Substitutions in an antibody Fv directed at a type III secretion system chaperone

The binder covers a surface of a Methylobacterium type III secretion system chaperone where helices, strands and loops meet, and where aliphatic side chains lie among acidic ones.

Target sequence: MGLGQHTDRLLAELGDLAGIDLTPDADGVATVLLDGVRISIECPEESPFLYLHAALWRLGPDRAREIEEAMRANLFGLPLSGAWLALDGASDEVVLCSAARSAGLAPDDLAALIEAMAGAARDLQARRTAPAAEEATAPVADGPNWIRI

Starting Fv sequence: VH: DVQLQESGPSLVKPSQTLSLTCSVTGDSISVNVWSWIRKFPGNRLEYMGYVQKSGNTYYNPSLKSRISITRDTSKNQYYLDLNSVTTEDTATYYCANRKLEYWGQGTLVTVSA VL: DIVLTQSPATLSVTPGNSVSLSCRASQSDEDGFHWYQQKSHESPRLLIKAASTLMSGIPSRFSGSGSGTDFTLSINSVETEDFGMYFCQQASLRLSTFGGGTKLEIK

The two are predicted to dock like this:
């Protein structure tokens, strides 16, 4: 059995177990909602990994700052171990990504991965909309400190 | 054909436990995922929870401390227990499969002193 | 959390006329978006799954459409057996969320 057939079987088994339809679309992507987060699941051909991803938000006006913050978060700053943030250049969305080896996964294991993705996505979305930006209203660009580097 | 039938009391006093049985015929309950739904006066529907093929359950967070869904595969039945009911739990209760393709007839449960 | 808002709450129609019922979702997945009919003293019946797929045995005068967050159930040439409640629903991995319903009644 090929790796793509195993992933399709795993998705079908999870769908049957949970009583929902997890059939991949024509592009091989299965989508599910959990706790208000849309999570996509796919297994590229010939890959031993399946991938989960969730769009979090569209980049705001300060693109450079947001991209730098995402890069910094990728170093141990995410609420889900082994996950990473990416930019979908076509949609300008920040996307949370995760991967797992598909061999040996049971349907309950995949459900747990989906739950972890949804939880991390919601946590990241809550961090972005928190009013901390209002309390940390733009520090006035006062005199430079770069000489101290 | 799959058929579902709710049974249990039609009147329950506040603070008691509402207990309902769903009897399933035409299929084994072990090969499907089964749920409880209720419809309040005023026609609002609420998905209460379900039991998976594994026997694991998932409950609506609004009910989590009060709800229990169990099954007996040898009797081909599954059950709803809702603890500490109030008049706000008055509703028509339905059993159904997880995908909501097969529904029981529904049973009105009134919570009243 | 997903919120489904159905409008109108009540829709009065003369048999033979066509109607559309609206459901707006705060978030949605078309594959998990469904429409149900419930006539008086009956259980809900699945009409349309995945936003637009008509269930077997449902008359072709029913159709569903929509994308993004706005979904519509259409009934061409309403018949007397069509009166009752209509609910939209969004399924998810753990729970389903229902709209508040639209009552279709004779004018």
């Amino acid at each position: 059995m090929g790796l793509g057939q195993h992933t399709d079987r795993l998705l079908a088994e999870l769908g049957d177990l949970a009583g929902i339809d997890l059939t991949p679309d024509a592009d091989g992507v299965a989508t599910v909602l959990l706790d208000g987060v849309r999570i996509s699941i796919e297994c590229p051909e010939e890959s031993p990994f399946l991938y989960l991803h969730a769009a979090l938000w569209r980049l705001g006006p300060d693109r450079a700052r947001e991209i730098e913050e995402a890069m910094r978060a990728n170093l141990f700053g995410l609420p889900l171990s082994g996950a990473w943030l990416a930019l979908d250049g076509a949609s300008d969305e920040v996307v949370l990504c995760s991967a797992a080896r598909s061999a040996g996964l049971a349907p309950d294991d995949l459900a747990a991965l989906i739950e972890a993705m949804a939880g991390a996505a919601r946590d990241l979305q809550a961090r972005r909309t928190a009013p901390a930006a209002e309390e940390a209203t733009a520090p006035v660009a006062d005199g430079p400190n770069w000489i101290r580097i | 054909d799959v058929q579902l039938q709710e049974s249990g009391p039609s009147l329950v006093k506040p603070s008691q436990t509402l207990s309902l049985t769903c009897s399933v015929t035409g299929d084994s309950i072990s090969v499907n995922v089964w749920s409880w739904i209720r419809k309040f006066p005023g026609n609002r529907l609420e998905y209460m929870g379900y039991v998976q093929k594994s026997g694991n359950t998932y409950y609506n967070p609004s009910l989590k401390s009060r709800i229990s869904i169990t099954r007996d595969t040898s009797k081909n039945q599954y059950y709803l227990d809702l603890n500490s009911v109030t008049t706000e739990d008055t509703a028509t209760y339905y059993c159904a499969n997880r995908k909501l393709e097969y529904w029981g007839q529904g049973t009105l449960v009134t919570v009243s002193a | 959390d997903i919120v489904l808002t159905q409008s109108p709450a009540t829709l009065s129609v003369t048999p033979g006329n066509s109607v559309s019922l609206s459901c707006r979702a705060s978030q949605s997945d078309e594959d998990g978006f469904h429409w149900y009919q419930q006539k008086s003293h009956e259980s809900p019946r699945l009409l349309i799954k995945a936003a637009s797929t008509l269930m077997s045995g449902i008359p072709s005068r029913f159709s569903g459409s929509g994308s993004g967050t706005d979904f519509t159930l259409s009934i061409n040439s309403v018949e007397t057996e069509d009166f009752g409640m209509y609910f939209c629903q969004q399924a998810s991995l753990r729970l389903s969320t229902f709209g508040g319903g639209t009552k279709l009644e004779i004018k």

All structures and all changes in binding are computed predictions, unconfirmed by measurement. Numbering is sequential along each chain. Binder residues are marked heavy or light, and unmarked residues belong to the target. Each step modifies the reference, the best design so far, and its substitutions are discarded unless stated otherwise.

1. Heavy R98V and K99Q replace an arginine that hydrogen-bonds to the Ala18 backbone and touches Gly19, and a lysine lying against Gly19 and Ile20. Modelled with the target, the variant is seemingly a much weaker binder. It has no reliable placement, suggesting that one or both long basic side chains anchor this edge.

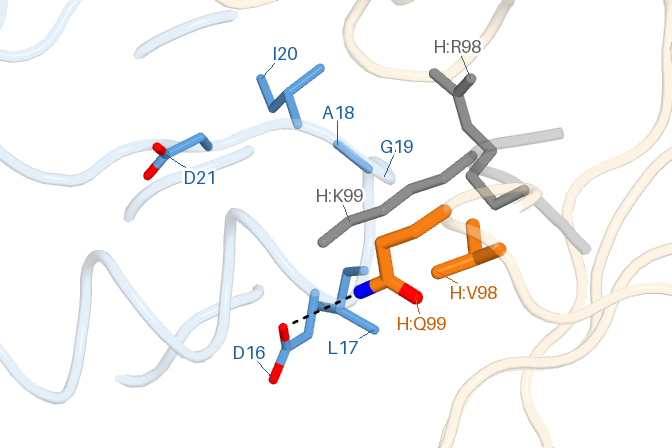
Heavy R98V and K99Q near Ala18, Gly19 and Ile20, with old side chains gray, new ones orange and target residues blue. Each close-up shows one of several predicted models, with close polar atoms joined by dashes; a bond that most other predictions lack is treated as absent in the text.

2. Light S28W and L93R alter a serine with a backbone hydrogen bond to Arg38 and a leucine that contacts Ile20, Leu34 and Ile114 while pairing backbones with Leu33. Swapped into the reference, they severely impair predicted binding. No clear binding mode emerges, plausibly because a charge is poorly tolerated among aliphatic residues, although the bulky tryptophan may contribute.

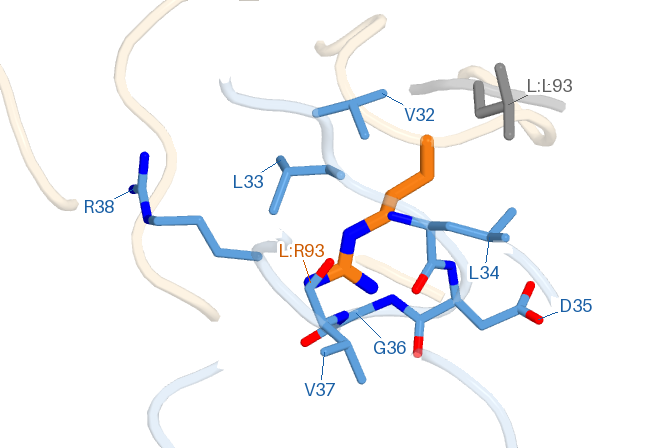
Light L93R, overlaid on the earlier pose, near Val32, Leu33 and Leu34.

3. Heavy S54I and light S92K replace serines that graze Leu17 and rest on Leu33, respectively. Predicted binding is about steady. The binder shifts, the lysine forms a salt bridge with Asp35, and the isoleucine finds no lasting partner. Heavy Tyr50 and Gln52 reach Asp108 while light Ile2 leaves Leu33 and Gly36, so gains and losses may cancel.

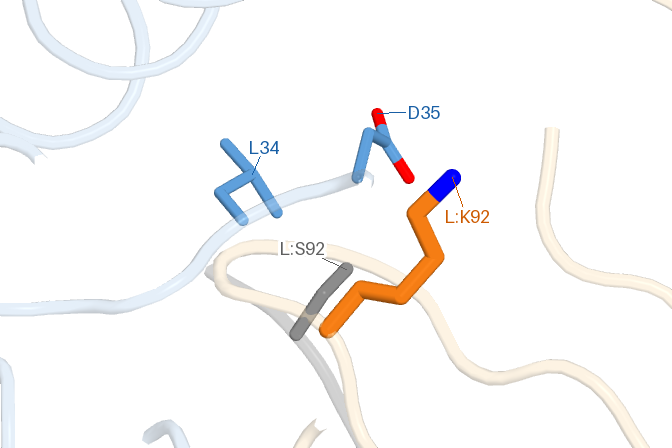
Light S92K near Leu34 and Asp35, with the old binder overlaid on the new pose.

4. Heavy R98S and light Q90D remove the arginine at Ala18 and Gly19 and a glutamine touching Leu33. If tested, the variant is expected to fall far behind the reference. Its placement is uncertain. Losing the arginine again is a possible cause, as is putting a carboxylate beside Leu33.

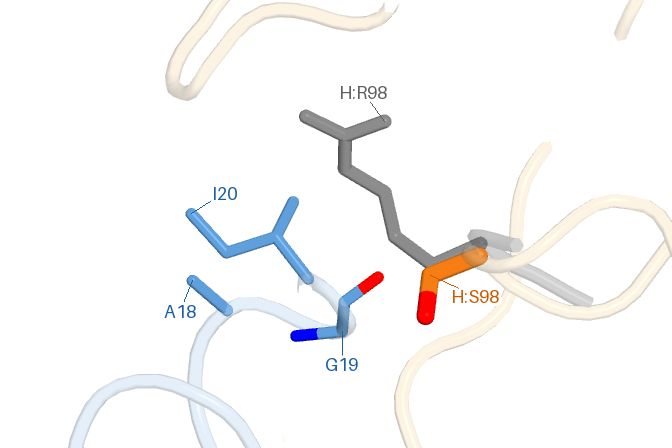
Heavy R98S, overlaid on the earlier pose, near Ala18, Gly19 and Ile20.

5. Heavy Q52L and S54M change a glutamine lying against Leu17 and a serine that only brushes it. Judged against the reference, the predicted hold is looser. No dependable complex is obtained, and extra hydrophobicity near Leu17 apparently does not make up for the lost polar groups.

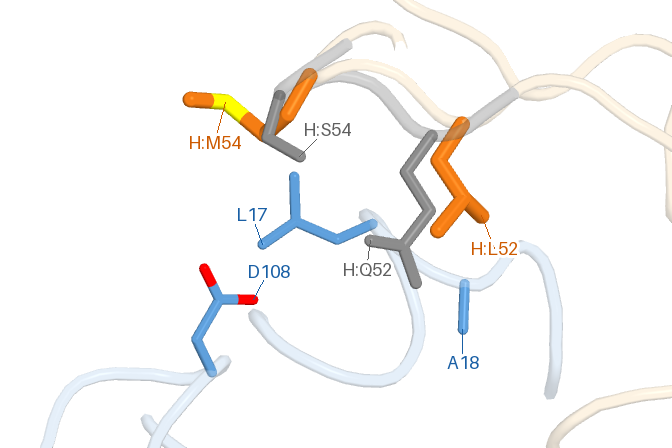
Heavy Q52L and S54M near Leu17, Ala18 and Asp108.

6. Heavy V33Q and S54D replace a valine contacting Leu17 and Gly19 and the serine skimming Leu17. The modelled variant is seemingly a stronger binder and becomes the reference. The glutamine keeps Leu17 and hydrogen-bonds to Asp108, while light Asp31 gains a backbone bond with Asp21. These bonds may outweigh the new aspartate's closeness to the like-charged Asp108.

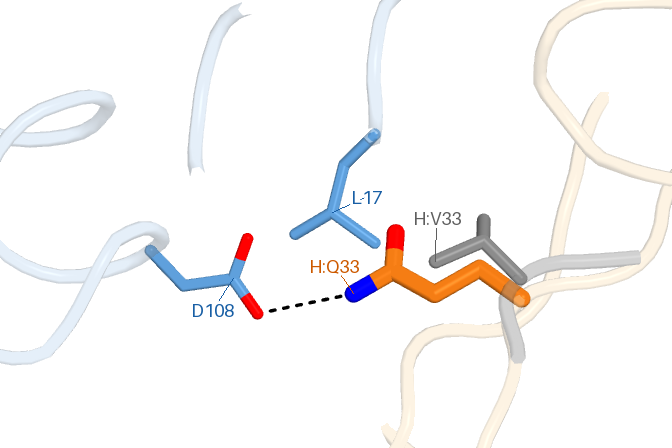
Heavy V33Q near Leu17 and Asp108, with the old binder overlaid on the new pose.

7. Heavy Q52K and light A91Y alter a glutamine now resting on Asp108 and an alanine that just reaches Ala18, Gly19 and Ile20. Introduced into the reference, they greatly impair computed binding. The binder has no settled position, perhaps because the tyrosine ring cannot fit where the methyl group does.

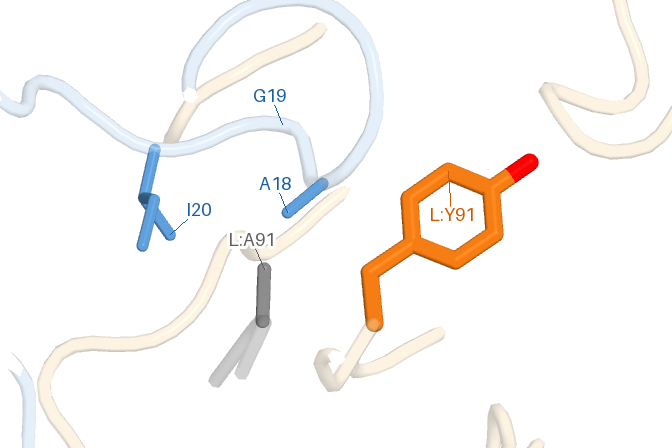
Light A91Y near Ala18, Gly19 and Ile20.

8. Heavy Q52E and light G32S replace the same glutamine at Asp108 and a glycine in faint contact with Gly19 and Ile20. Predicted binding is lower. The serine meets Ile20, but the glutamate sits against Asp108, where a second acid alongside heavy Asp54 probably adds repulsion.

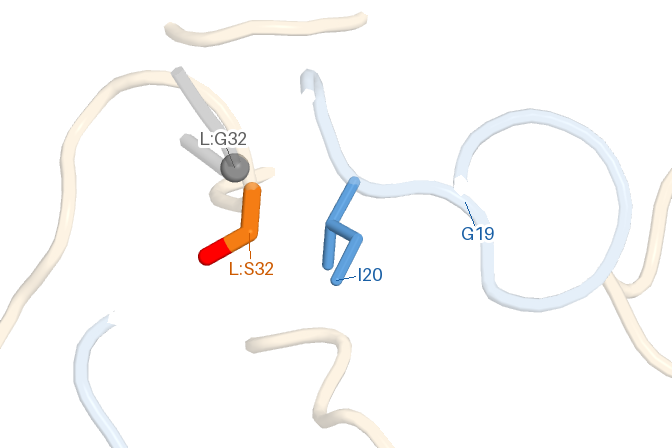
Light G32S near Gly19 and Ile20.

9. Light S92L and L93A change a serine skirting Ala18, Ile20 and Leu33, and the leucine now nestled among Leu14, Leu34, Ala111 and Ile114. In a test, the variant is expected to trail the reference by a wide margin. No reliable complex forms, likely because alanine cannot fill the hydrophobic patch and a neighbouring leucine does not compensate.

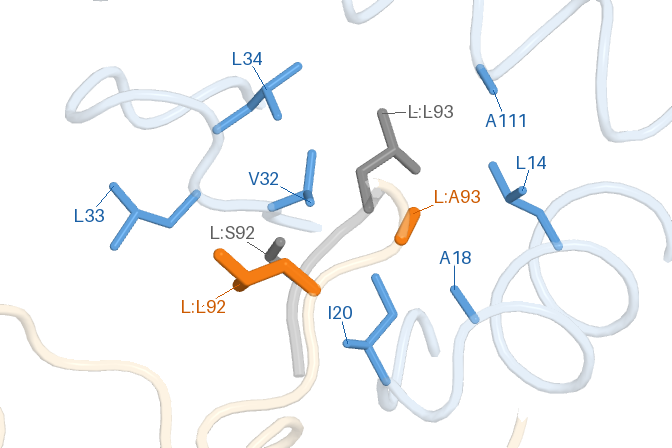
Light S92L and L93A, overlaid on the earlier pose, near Leu14, Leu33 and Leu34.

10. Light D29Y and A91Y replace an aspartate touching Leu33 and the alanine bordering Ala18, Gly19 and Ile20. Relative to the reference, the computed hold is far looser. The binding mode is unresolved. A second loss with light Tyr91 points to crowding there, although neither step isolates that substitution.

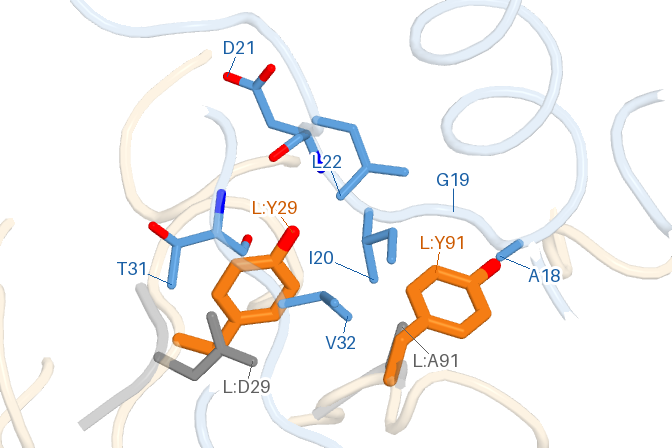
Light D29Y and A91Y, overlaid on the earlier pose, near Ala18, Ile20 and Thr31.

11. Heavy Q33V and light A91S exchange the glutamine that touches Leu17 and bonds to Asp108, and the alanine beside Ala18, Gly19 and Ile20. In the modelled complex, the variant appears to bind more strongly, and it becomes the reference. The restored valine only grazes Asp16, and the serine adds a faint contact with Leu33, which explains little. The gain may come from a shift that returns heavy Gln52 to Leu17 and heavy Arg98 to the Ala18 backbone.

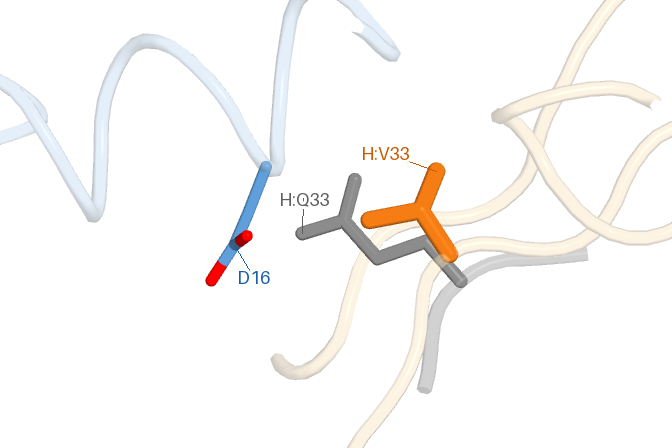
Heavy Q33V near Asp16, with the old binder overlaid on the new pose.

12. Light S91G and L93V shorten that lightly engaged serine and the leucine contacting Ala18, Leu34, Ala111, Ile114 and the Leu33 backbone. Placed in the reference, they sharply impair predicted binding. The glycine makes only marginal contacts, while the valine keeps just Leu34 and Ile114 and lacks the backbone bond. A shorter, beta-branched side chain probably underfills the patch, and glycine may loosen the loop.

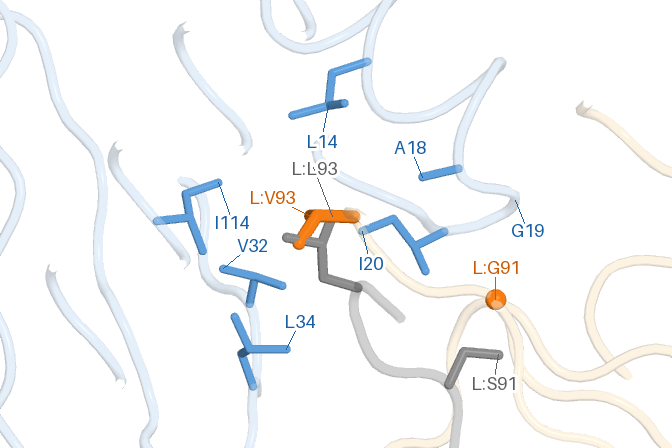
Light S91G and L93V near Ala18, Ile20, Leu34 and Ile114.

13. Heavy Q52H and D54S replace the glutamine on Leu17 and the aspartate near Asp108. Computed binding is much lower, with no trustworthy placement. Relieving a like-charge pairing would ordinarily help, so either histidine fits poorly or the aspartate has a value that its contacts do not reveal.

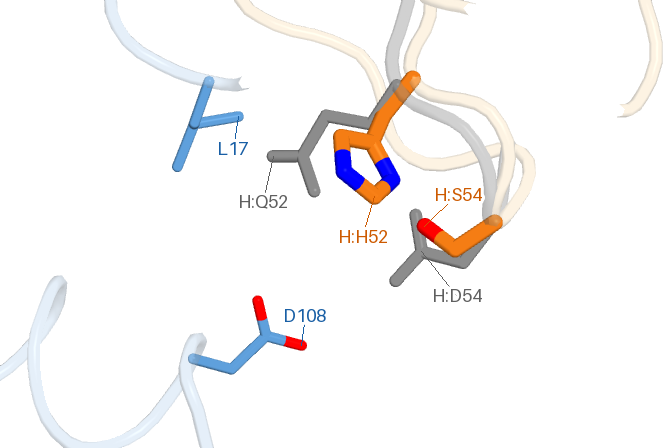
Heavy Q52H and D54S, overlaid on the earlier pose, near Leu17 and Asp108.

14. Light D29N and S92E alter an aspartate now against Thr31 and a serine against Leu33. If tested, the variant is expected to come out ahead of the reference, which it replaces. The asparagine hydrogen-bonds to the Thr31 backbone, the glutamate bonds to the backbone of Asp35 and Gly36, and both touch Leu33. Either or both may help by securing the main chain around that leucine.

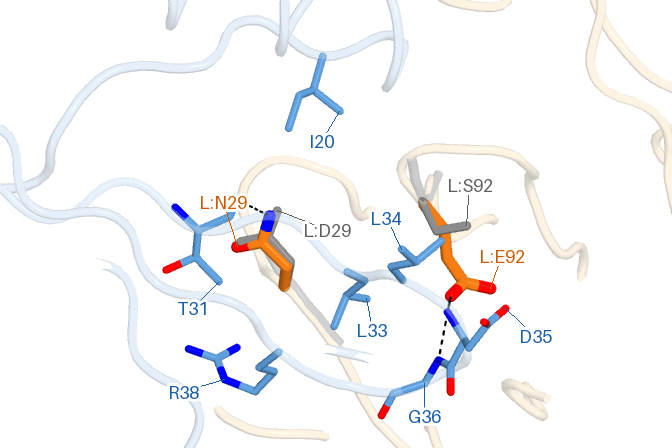
Light D29N and S92E near Thr31, Leu33, Asp35 and Gly36.

15. Light Q27S and D31S replace a glutamine lying across Gly36 and Arg38 and an aspartate scarcely reaching Ile20 and Thr23. Compared with the reference, the predicted hold is neither clearly firmer nor looser. Light Ser27 hydrogen-bonds to the Gly36 backbone and light Ser31 brushes Asp21, suggesting that both positions tolerate small polar residues.

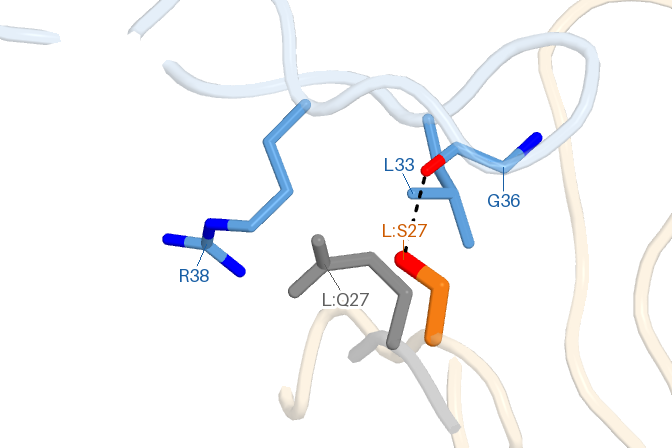
Light Q27S near Leu33, Gly36 and Arg38.

16. Heavy D54S and light E92D change the aspartate near Asp108 and the glutamate that touches Leu33 and bonds to Asp35 and Gly36. As modelled, the variant is seemingly a weaker binder. The serine hardly reaches Asp108. The shorter acid touches Leu33 and Leu34 and keeps the Asp35 backbone bond, but it loses Gly36 and approaches the charge of Asp35, which may explain the decline.

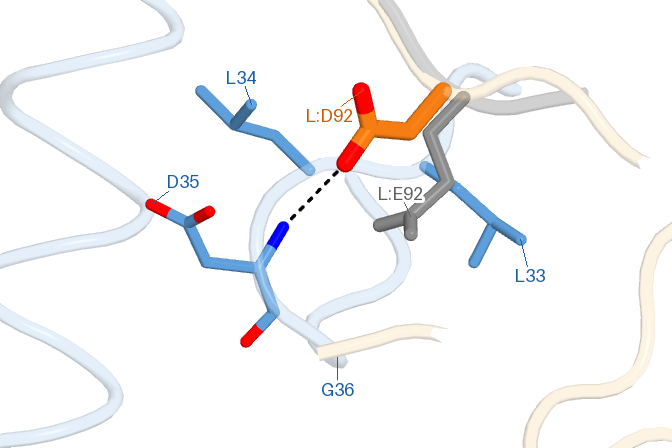
Light E92D near Leu33, Leu34, Asp35 and Gly36.

The best design is that of step 14, which differs from the start by heavy S54D and light D29N, A91S and S92E. It is predicted to bind far better than the starting Fv, with a confidently modelled interface.

Final Fv sequence: VH: DVQLQESGPSLVKPSQTLSLTCSVTGDSISVNVWSWIRKFPGNRLEYMGYVQKDGNTYYNPSLKSRISITRDTSKNQYYLDLNSVTTEDTATYYCANRKLEYWGQGTLVTVSA VL: DIVLTQSPATLSVTPGNSVSLSCRASQSNEDGFHWYQQKSHESPRLLIKAASTLMSGIPSRFSGSGSGTDFTLSINSVETEDFGMYFCQQSELRLSTFGGGTKLEIK

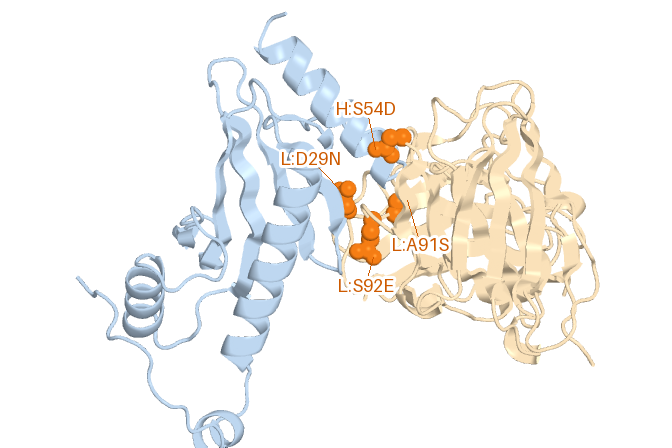
The final complex, with the target pale blue, the binder pale orange and side chains that differ from the start as orange spheres.

Because substitutions come in pairs, preferences at single positions remain inferences. The predictions favor leucine at light 93, seated among Leu14, Leu17, Leu34 and Ile114, and arginine at heavy 98, lying along Leu17 to Gly19. Around these anchors they favor polar side chains that reach the target's backbone, namely asparagine at light 29 and glutamate at light 92, together with a small serine at light 91 and glutamine at heavy 52. Basic residues meet the acidic rim: heavy Lys53 pairs with Glu13 and Asp16, heavy Lys99 and light Lys49 with Asp21, and light Arg94 with Glu115. Heavy Asp54 is accommodated despite nearby Asp108. The predictions argue against shrinking or charging light 93, replacing heavy Arg98 or Gln52, placing a bulky ring at light 91, or shortening the acid at light 92.